Student: An arginine stands out on one strand of this target, with framework and loop residues of a nanobody gathered around it. The target is a large polyvalent protein-associated domain-containing protein from the Microgenomates group.

Target sequence: MAKGKRKSKFDKARDKAHRFYFNKWRGNEKTTPAFGQKIRVTRSGWNHLINPYHKRTKVEQARRFEVLPLARKLLEEAQTFQEHRKDNFGHYFAFVGYVGGRKIKVVVRSKTFHGQKFFFSVMIVL

Starting nanobody: DVQLVESGGGLVNPGGSLRLSCAASGRTFSTQDMGWFRQAPGKEREFVVAIGSDGRTLDAVSLEGRFTISRDNAKNTVYLQINSLRPEDTAVYYCASAPGGDLFFASTAGYLDYWGQGTLVTVSS

In silico complex, binder last:
Amino acid sequence: MAKGKRKSKFDKARDKAHRFYFNKWRGNEKTTPAFGQKIRVTRSGWNHLINPYHKRTKVEQARRFEVLPLARKLLEEAQTFQEHRKDNFGHYFAFVGYVGGRKIKVVVRSKTFHGQKFFFSVMIVL
Amino acid sequence: DVQLVESGGGLVNPGGSLRLSCAASGRTFSTQDMGWFRQAPGKEREFVVAIGSDGRTLDAVSLEGRFTISRDNAKNTVYLQINSLRPEDTAVYYCASAPGGDLFFASTAGYLDYWGQGTLVTVSS
């Protein structure tokens, strides 16, 4: 006996991003020009993207979900990253570009500078 | 709302060190991610270092580890320790904050909600 639930605009955006992330992108990564390697798309990256402690507005979070396919396109086409950050756990490389009429920033993480790269986050540049 | 006031800027010799402070007022300091940015004359504002509400830090690699951030939640204060000062470090230094979460937002100026007025650091040439 299932009861129907009204899906919010946020829930619809998250569900669509989840299907893209796990069904179209993960496992179908392409070698990227910037690193000469595939940037892996993992469950850990998804869990970071949906982190419940992320305090941005639901509208902003929904926009991040909506531009997730553009993040893939940017990583596949970009020749180099624009920003390099580091913490005690590794390196973060930010790619900034216009894709699909939007300026976005995509963050890629690795444990070591030359190590395997992983998708970490996407945001719209404000 | 959060109000931020930087202090500790001044004139220093090359090779010296300086500690900046950012005093925060407002009831949400312990849940904020905090960042330091700087703007040199005629240049765009650039990211220096950030610290999360959980104490994780994020550094700009181009600054070669010369900038260390720390926070003291009991005093509602964030610090920036600057070592091995160089003339190119001359800039107005800004403290800024945003709601805690993805610390990488705190390294992106467009996502910082609150900004201090800045404190000037001048390194003699």
């Amino acid at each position: 006996m299932a009861k129907g639930k009204r899906k919010s605009k946020f829930d619809k955006a998250r569900d669509k991003a989840h299907r893209f992330y796990f069904n179209k992108w993960r496992g179908n990564e392409k070698t990227t020009p910037a690193f000469g390697q595939k940037i892996r798309v993992t469950r850990s990256g998804w869990n970071h993207l949906i982190n419940p402690y992320h305090k941005r507005t639901k509208v902003e979070q929904a926009r991040r979900f909506e531009v997730l396919p553009l993040a893939r396109k940017l990583l596949e086409e970009a020749q180099t990253f624009q920003e390099h950050r580091k913490d005690n756990f590794g390196h973060y490389f930010a790619f900034v570009g216009y894709v699909g009429g939007r300026k976005i920033k995509v963050v890629v993480r690795s444990k070591t500078f030359h190590g395997q790269k992983f998708f970490f986050s996407v945001m719209i540049v404000l | 709302d959060v109000q931020l006031v930087e202090s500790g800027g001044g004139l220093v010799n090359p090779g010296g060190s300086l500690r900046l402070s950012c005093a925060a007022s407002g009831r949400t300091f312990s849940t904020q991610d905090m960042g330091w940015f700087r703007q040199a004359p005629g240049k765009e504002r650039e990211f220096v270092v950030a610290i999360g509400s959980d104490g994780r830090t994020l550094d700009a690699v181009s600054l070669e580890g010369r900038f260390t951030i720390s926070r003291d939640n009991a005093k509602n204060t964030v610090y920036l320790q600057i070592n091995s000062l160089r003339p190119e470090d001359t800039a107005v230094y800004y403290c800024a904050s945003a709601p805690g979460g993805d610390l990488f937002f705190a390294s992106t100026a467009g996502y910082l909600d609150y900004w201090g007025q800045g404190t000037l650091v001048t390194v003699s040439s």

How do they meet?

Tutor: All structures and binding outcomes here are computed, not measured. Numbering runs sequentially along each chain, with no antibody scheme. That arginine is target Arg85, and binder Phe47, Leu58, Val61 and Phe104 rest against it. Binder Asp59 and Val61 hydrogen-bond to that strand's backbone, while CDR3 also reaches target Arg56, Lys105 and Met123.

Student: Does Gly100Tyr + Tyr111Phe gain or lose affinity compared with the starting binder?

Tutor: It loses predicted affinity. In CDR3, Gly100 grazes target Tyr53, while Tyr111 lies against target Met123 and hydrogen-bonds to Arg56 and the Ile124 backbone. Phenylalanine lacks the hydroxyl that presumably bonds to Ile124, but the variant has no reliable pose, and neither substitution can be blamed alone.

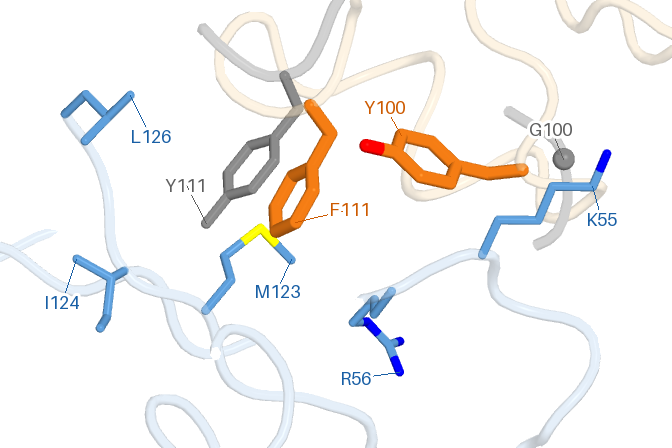
Gly100Tyr + Tyr111Phe, with old side chains gray, new ones orange, and target Lys55, Arg56, Met123, Ile124 and Leu126 blue. These views use one predicted model apiece and draw its polar contacts as dashes; the text follows the consensus of the predictions, so the two can differ.

Student: What would you expect from Gly100Trp?

Tutor: Expect stronger binding, probably. Where glycine only brushes target Tyr53, tryptophan packs against His54, Arg56 and Glu60. Its broad ring plausibly gives these polar side chains a surface to lie on. Binder Phe104 also gains contact with target Phe120, and binder Ser107 hydrogen-bonds to target Arg85. This becomes the running best.

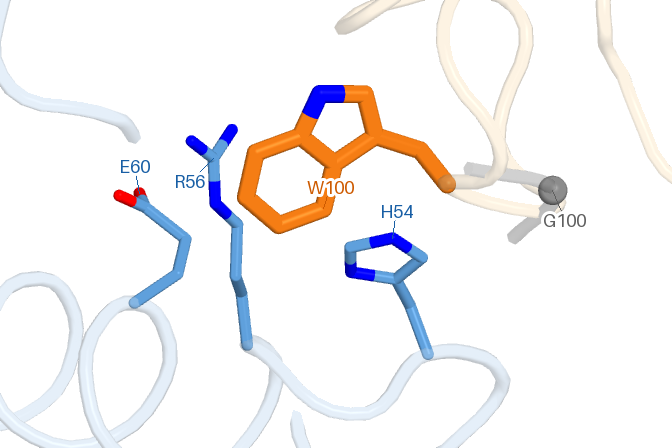
Gly100Trp with target His54, Arg56 and Glu60.

Student: Would Asp59Trp bind better or worse than the running best?

Tutor: Better, by prediction, so it is carried forward. This CDR2 position keeps its backbone hydrogen bond with target Lys86 and adds packing against Lys86 and Asp87. The gain may come from covering more of the strand, and perhaps from removing a negative charge near Asp87.

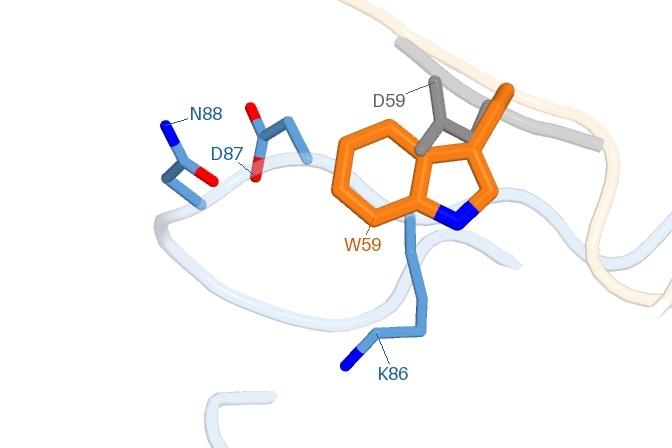
Asp59Trp with target Lys86, Asp87 and Asn88.

Student: Is Asp113Tyr expected to enhance or reduce affinity?

Tutor: It is expected to reduce it. Asp113 in CDR3 forms a salt bridge with target Arg56, whereas tyrosine finds no lasting contact. Binder Thr108 and Tyr111 also lose their packing on target Met123. New contacts elsewhere, including a salt bridge from binder Glu64 to target Lys86, apparently do not compensate.

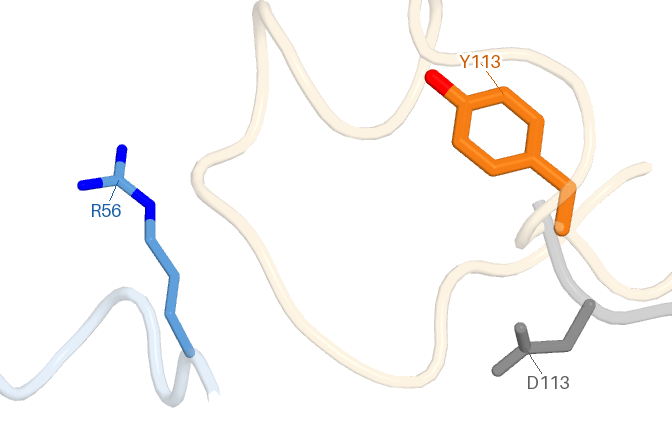
Asp113Tyr with target Arg56.

Student: Is binding impaired by Asp102Leu + Gly110Ala?

Tutor: Yes, predicted binding is severely impaired. The local contacts in CDR3 don't explain it: before and after, position 102 has no steady partner and position 110 skims target Leu126. Elsewhere, binder Thr108 loses its hydrogen bond to target Lys105, and binder Phe104 and Tyr111 leave target Tyr92 and Leu126, respectively. Either substitution might be reshaping the loop.

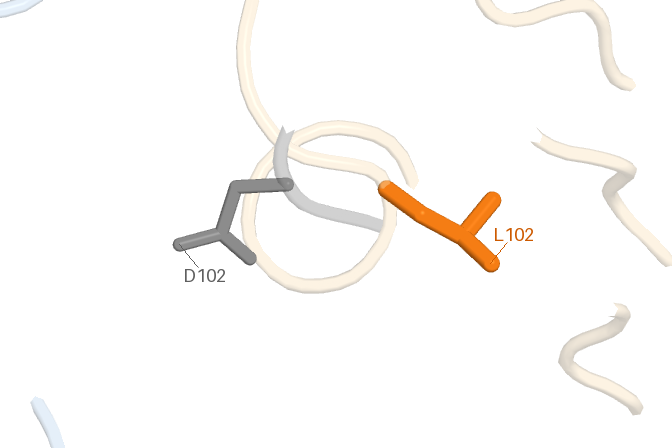
Asp102Leu, with the old binder laid onto the new pose and no target residue near enough to draw.

Student: Does Pro99Arg gain or lose affinity?

Tutor: Neither; predicted affinity is conserved, and the running best keeps proline. This CDR3 residue trades a glancing contact with target Lys55 for one with Tyr53, so there seems little at stake.

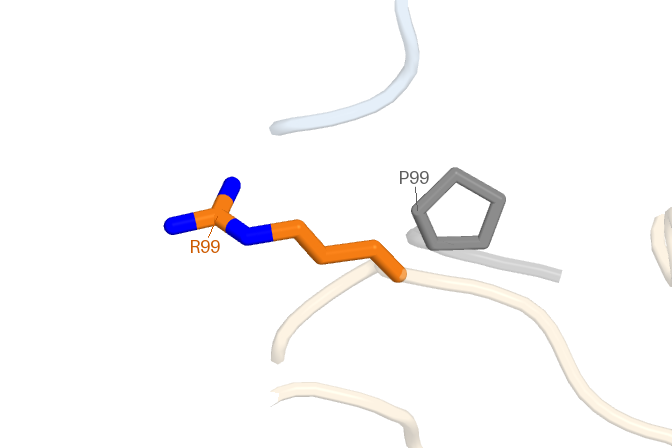
Pro99Arg, with no target residue near enough to draw.

Student: What would you expect from Thr108Val?

Tutor: Expect weaker binding, likely. Thr108 in CDR3 packs against target Met123 and hydrogen-bonds to target Lys105. Valine has nearly the same shape and keeps the packing, but cannot make that bond, which suggests the hydroxyl matters.

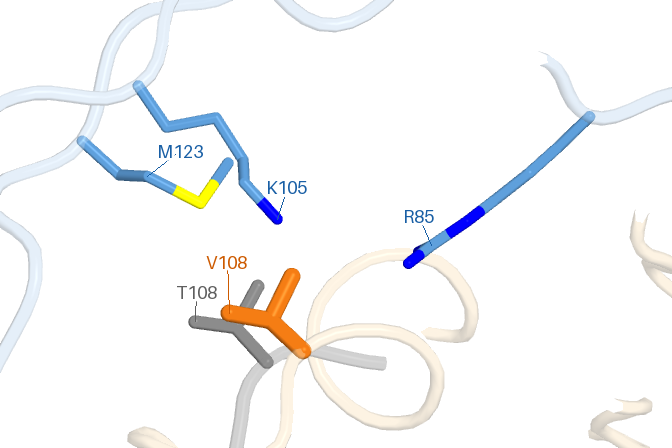
Thr108Val with target Arg85, Lys105 and Met123.

Student: Would Leu58Lys bind better or worse?

Tutor: Far worse than the running best, by prediction. Leu58 in CDR2 nestles against target Arg85 and Tyr92, and with lysine no dependable pose emerges. A positive charge probably sits badly beside the arginine, where leucine offers a nonpolar surface.

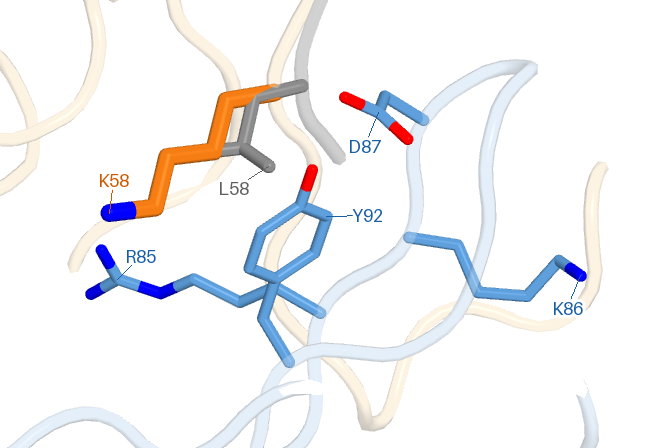
Leu58Lys laid onto the earlier pose, with target Arg85, Lys86, Asp87 and Tyr92.

Student: Should Trp59Pro + Phe105Ser enhance or reduce affinity?

Tutor: It is expected to reduce it greatly. In the running best, Trp59 lies along target Lys86 and Asp87, and Phe105 in CDR3 rests on target His54 and Arg64. The variant cannot be placed with confidence. Both aromatic side chains go, and proline lacks the amide hydrogen that backbone pairing with Lys86 may need, but these effects cannot be separated.

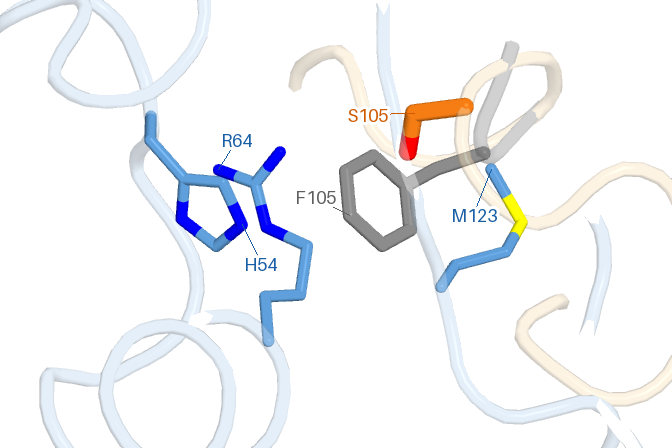
Phe105Ser laid onto the earlier pose, with target His54, Arg64 and Met123.

Student: Is binding impaired by Phe105Asp?

Tutor: No, predicted binding is preserved. Packing on target His54 and Arg64 gives way to salt bridges with target Arg56 and Arg64. Charge pairing seems a roughly even trade for the ring on this basic patch. The running best keeps phenylalanine.

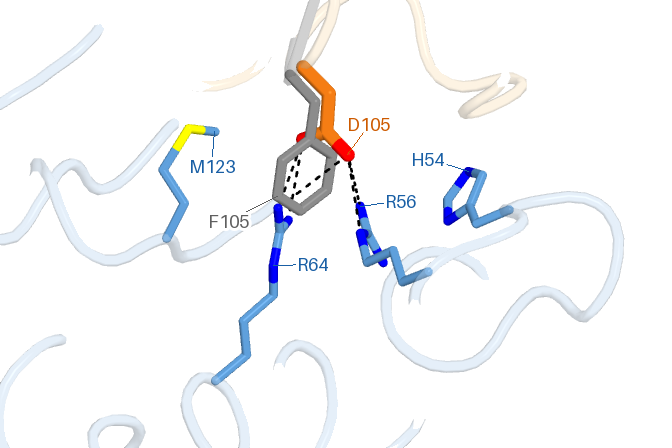
Phe105Asp with target His54, Arg56, Arg64 and Met123.

Student: Does Pro99Trp + Phe105Asn gain or lose affinity?

Tutor: It loses predicted affinity. Tryptophan makes fuller contact with target Lys55 than proline does, but asparagine gives up target His54 and Arg64 and finds no steady partner, perhaps because it has neither ring nor charge. Binder Ser107 also loses its hydrogen bonds to target Arg85. Either substitution could contribute.

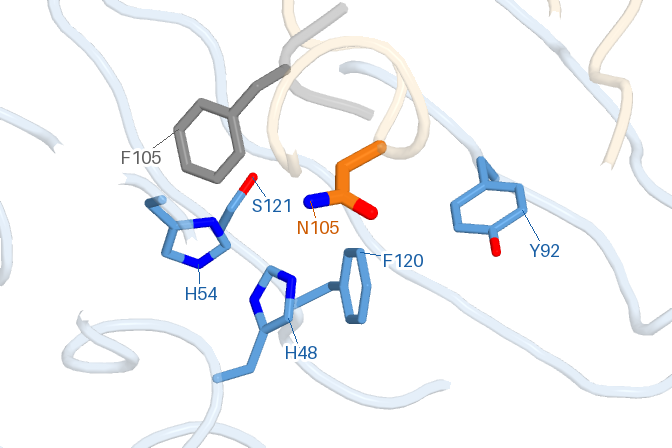
Phe105Asn, with the old binder laid onto the new pose, and target His48, His54, Tyr92, Phe120 and Ser121.

Student: What would you expect from Phe105Glu?

Tutor: Expect weaker binding, likely. Glutamate replaces the ring's packing with salt bridges to target Arg56 and Arg64, just as aspartate does, so the contacts don't explain the difference. Its longer, more flexible chain may cost more to hold in place.

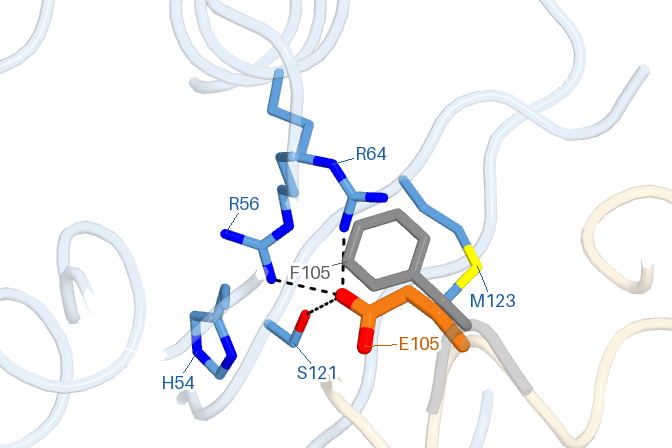
Phe105Glu with target His54, Arg56, Arg64, Ser121 and Met123.

Student: Would Asp102Trp bind better or worse?

Tutor: Worse, as modelled. The aspartate has no steady contact, and tryptophan merely brushes target Asp87. Meanwhile binder Phe105 leaves target Arg64, binder Ser107 loses a hydrogen bond to target Arg85, and binder Thr108 leaves target Met123. The bulky ring may unsettle the loop for little return.

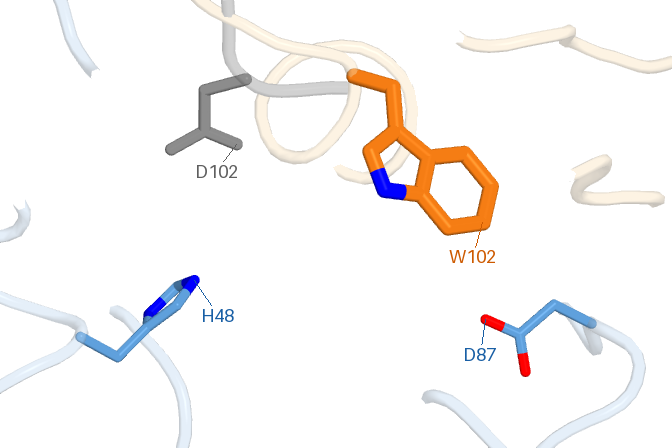
Asp102Trp with target His48 and Asp87.

Student: Is Gly110Tyr expected to enhance or reduce affinity?

Tutor: It is expected to reduce it. A faint contact with target Leu126 becomes a faint one with Glu60. Binder Phe105 leaves target Arg64 and takes over target Tyr92 and Phe120 from binder Phe104. Glycine may permit a loop shape that side chains disturb, which would also fit the variant containing Gly110Ala.

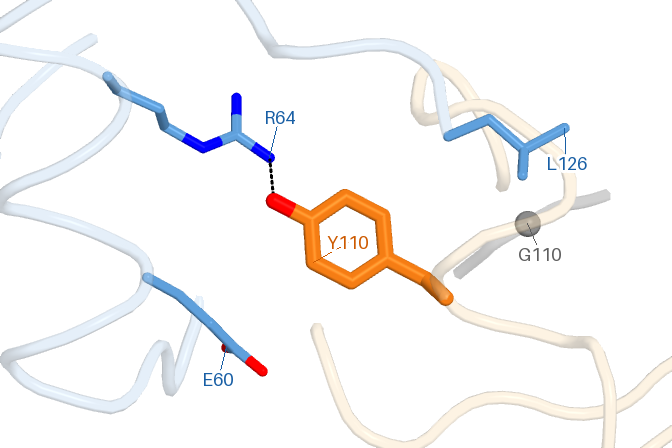
Gly110Tyr with target Glu60, Arg64 and Leu126.

Student: Is binding impaired by Leu58Asp?

Tutor: Yes, predicted binding is badly impaired, and no trustworthy pose remains. Although aspartate could in principle pair with target Arg85, it lacks leucine's surface for packing on Arg85 and Tyr92. With both charges faring so poorly, this position probably needs a hydrophobic side chain.

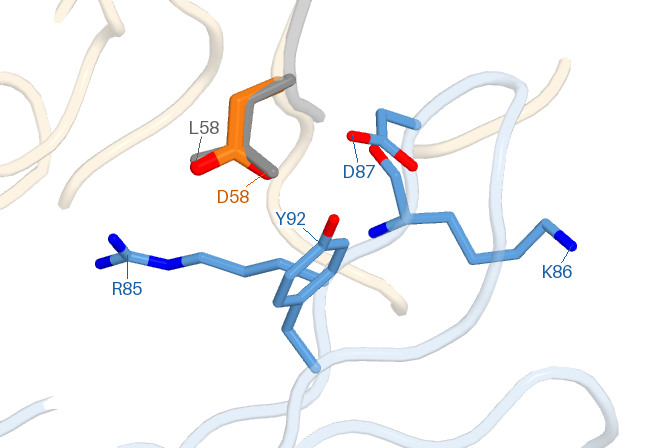
Leu58Asp laid onto the earlier pose, with target Arg85, Lys86, Asp87 and Tyr92.

Student: Does Pro99Arg + Phe104Ile gain or lose affinity?

Tutor: It gains predicted affinity and becomes the running best. Ile104 in CDR3 keeps phenylalanine's contacts with target Tyr92, Val107 and Phe120 and adds Met123, so a branched side chain may fit this hydrophobic patch better. Arg99 puts a like charge near target Lys55, which proline only grazes. Since Pro99Arg alone changes little, Phe104Ile is the likelier source, though the two may cooperate.

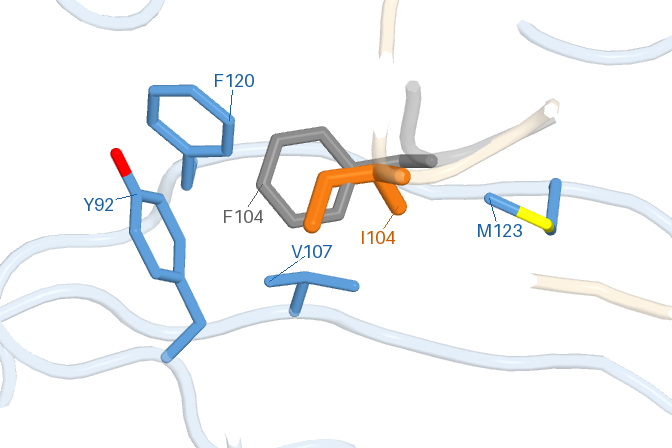
Phe104Ile with target Tyr92, Val107, Phe120 and Met123.

Student: What would you expect from Asp102Glu + Tyr111Trp?

Tutor: Expect much weaker binding. In the running best, Asp102 now touches target His54 and forms a salt bridge with target Arg56. Glutamate bridges Arg56 and Arg64 but loses His54. Trp111 keeps tyrosine's packing on target Met123 and Leu126 and adds Glu60, but drops the hydrogen bond to the Ile124 backbone. Binder Trp100 and Phe105 also come away from target Arg56. These losses plausibly outweigh the gains, though neither substitution is isolated.

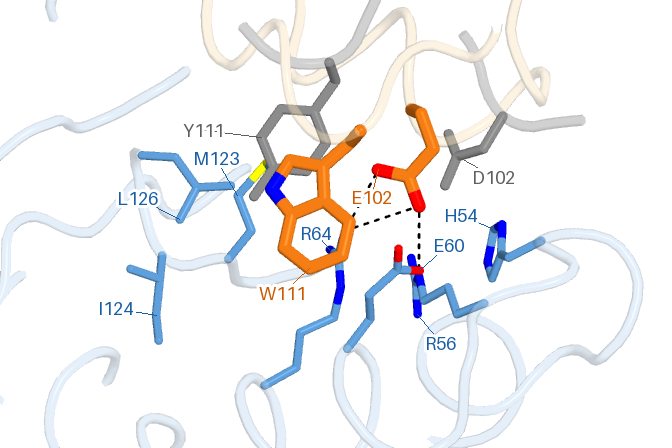
Asp102Glu + Tyr111Trp with target His54, Arg56, Glu60, Arg64, Met123, Ile124 and Leu126.

Student: Which design is best overall?

Tutor: The one carrying Asp59Trp + Pro99Arg + Gly100Trp + Phe104Ile. It is predicted to bind far better than the start, with a confidently modelled interface.

Its sequence: DVQLVESGGGLVNPGGSLRLSCAASGRTFSTQDMGWFRQAPGKEREFVVAIGSDGRTLWAVSLEGRFTISRDNAKNTVYLQINSLRPEDTAVYYCASARWGDLIFASTAGYLDYWGQGTLVTVSS

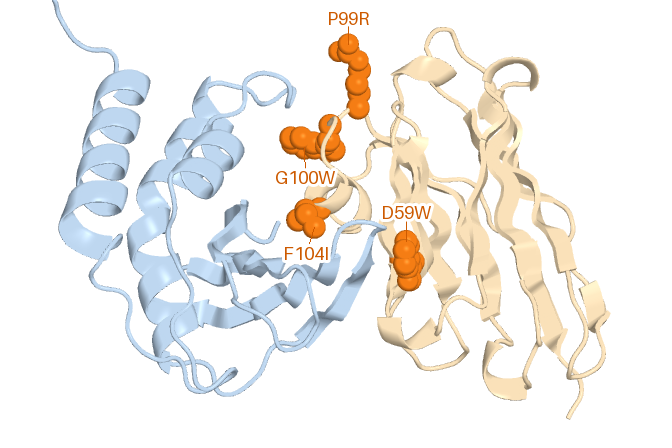
The final complex, with the target pale blue, the binder pale orange and side chains that differ from the start as orange spheres.

Student: What does this target want from a binder?

Tutor: Along the strand bearing target Arg85, the predictions favor hydrophobic packing from binder Leu58 and a broad ring at 59, with Trp59 and Val61 pairing backbone to backbone with the target. In CDR3, they favor tryptophan at 100 against target Arg56, and probably isoleucine at 104 on target Tyr92, Val107, Phe120 and Met123.

They also favor keeping the binder's polar contacts: the Thr108 hydroxyl for target Lys105, aspartates at 102 and 113, each of which pairs with target Arg56 in some designs, and Tyr111 for the target Ile124 backbone, though that last inference rests on paired substitutions. Binder position 105 accepts phenylalanine or aspartate, with glutamate faring worse.

They disfavor a charge at binder position 58, replacing Gly110, and possibly proline at 59. A new salt bridge or larger ring is no assurance of better predicted binding, especially when the rest of CDR3 gives up contacts.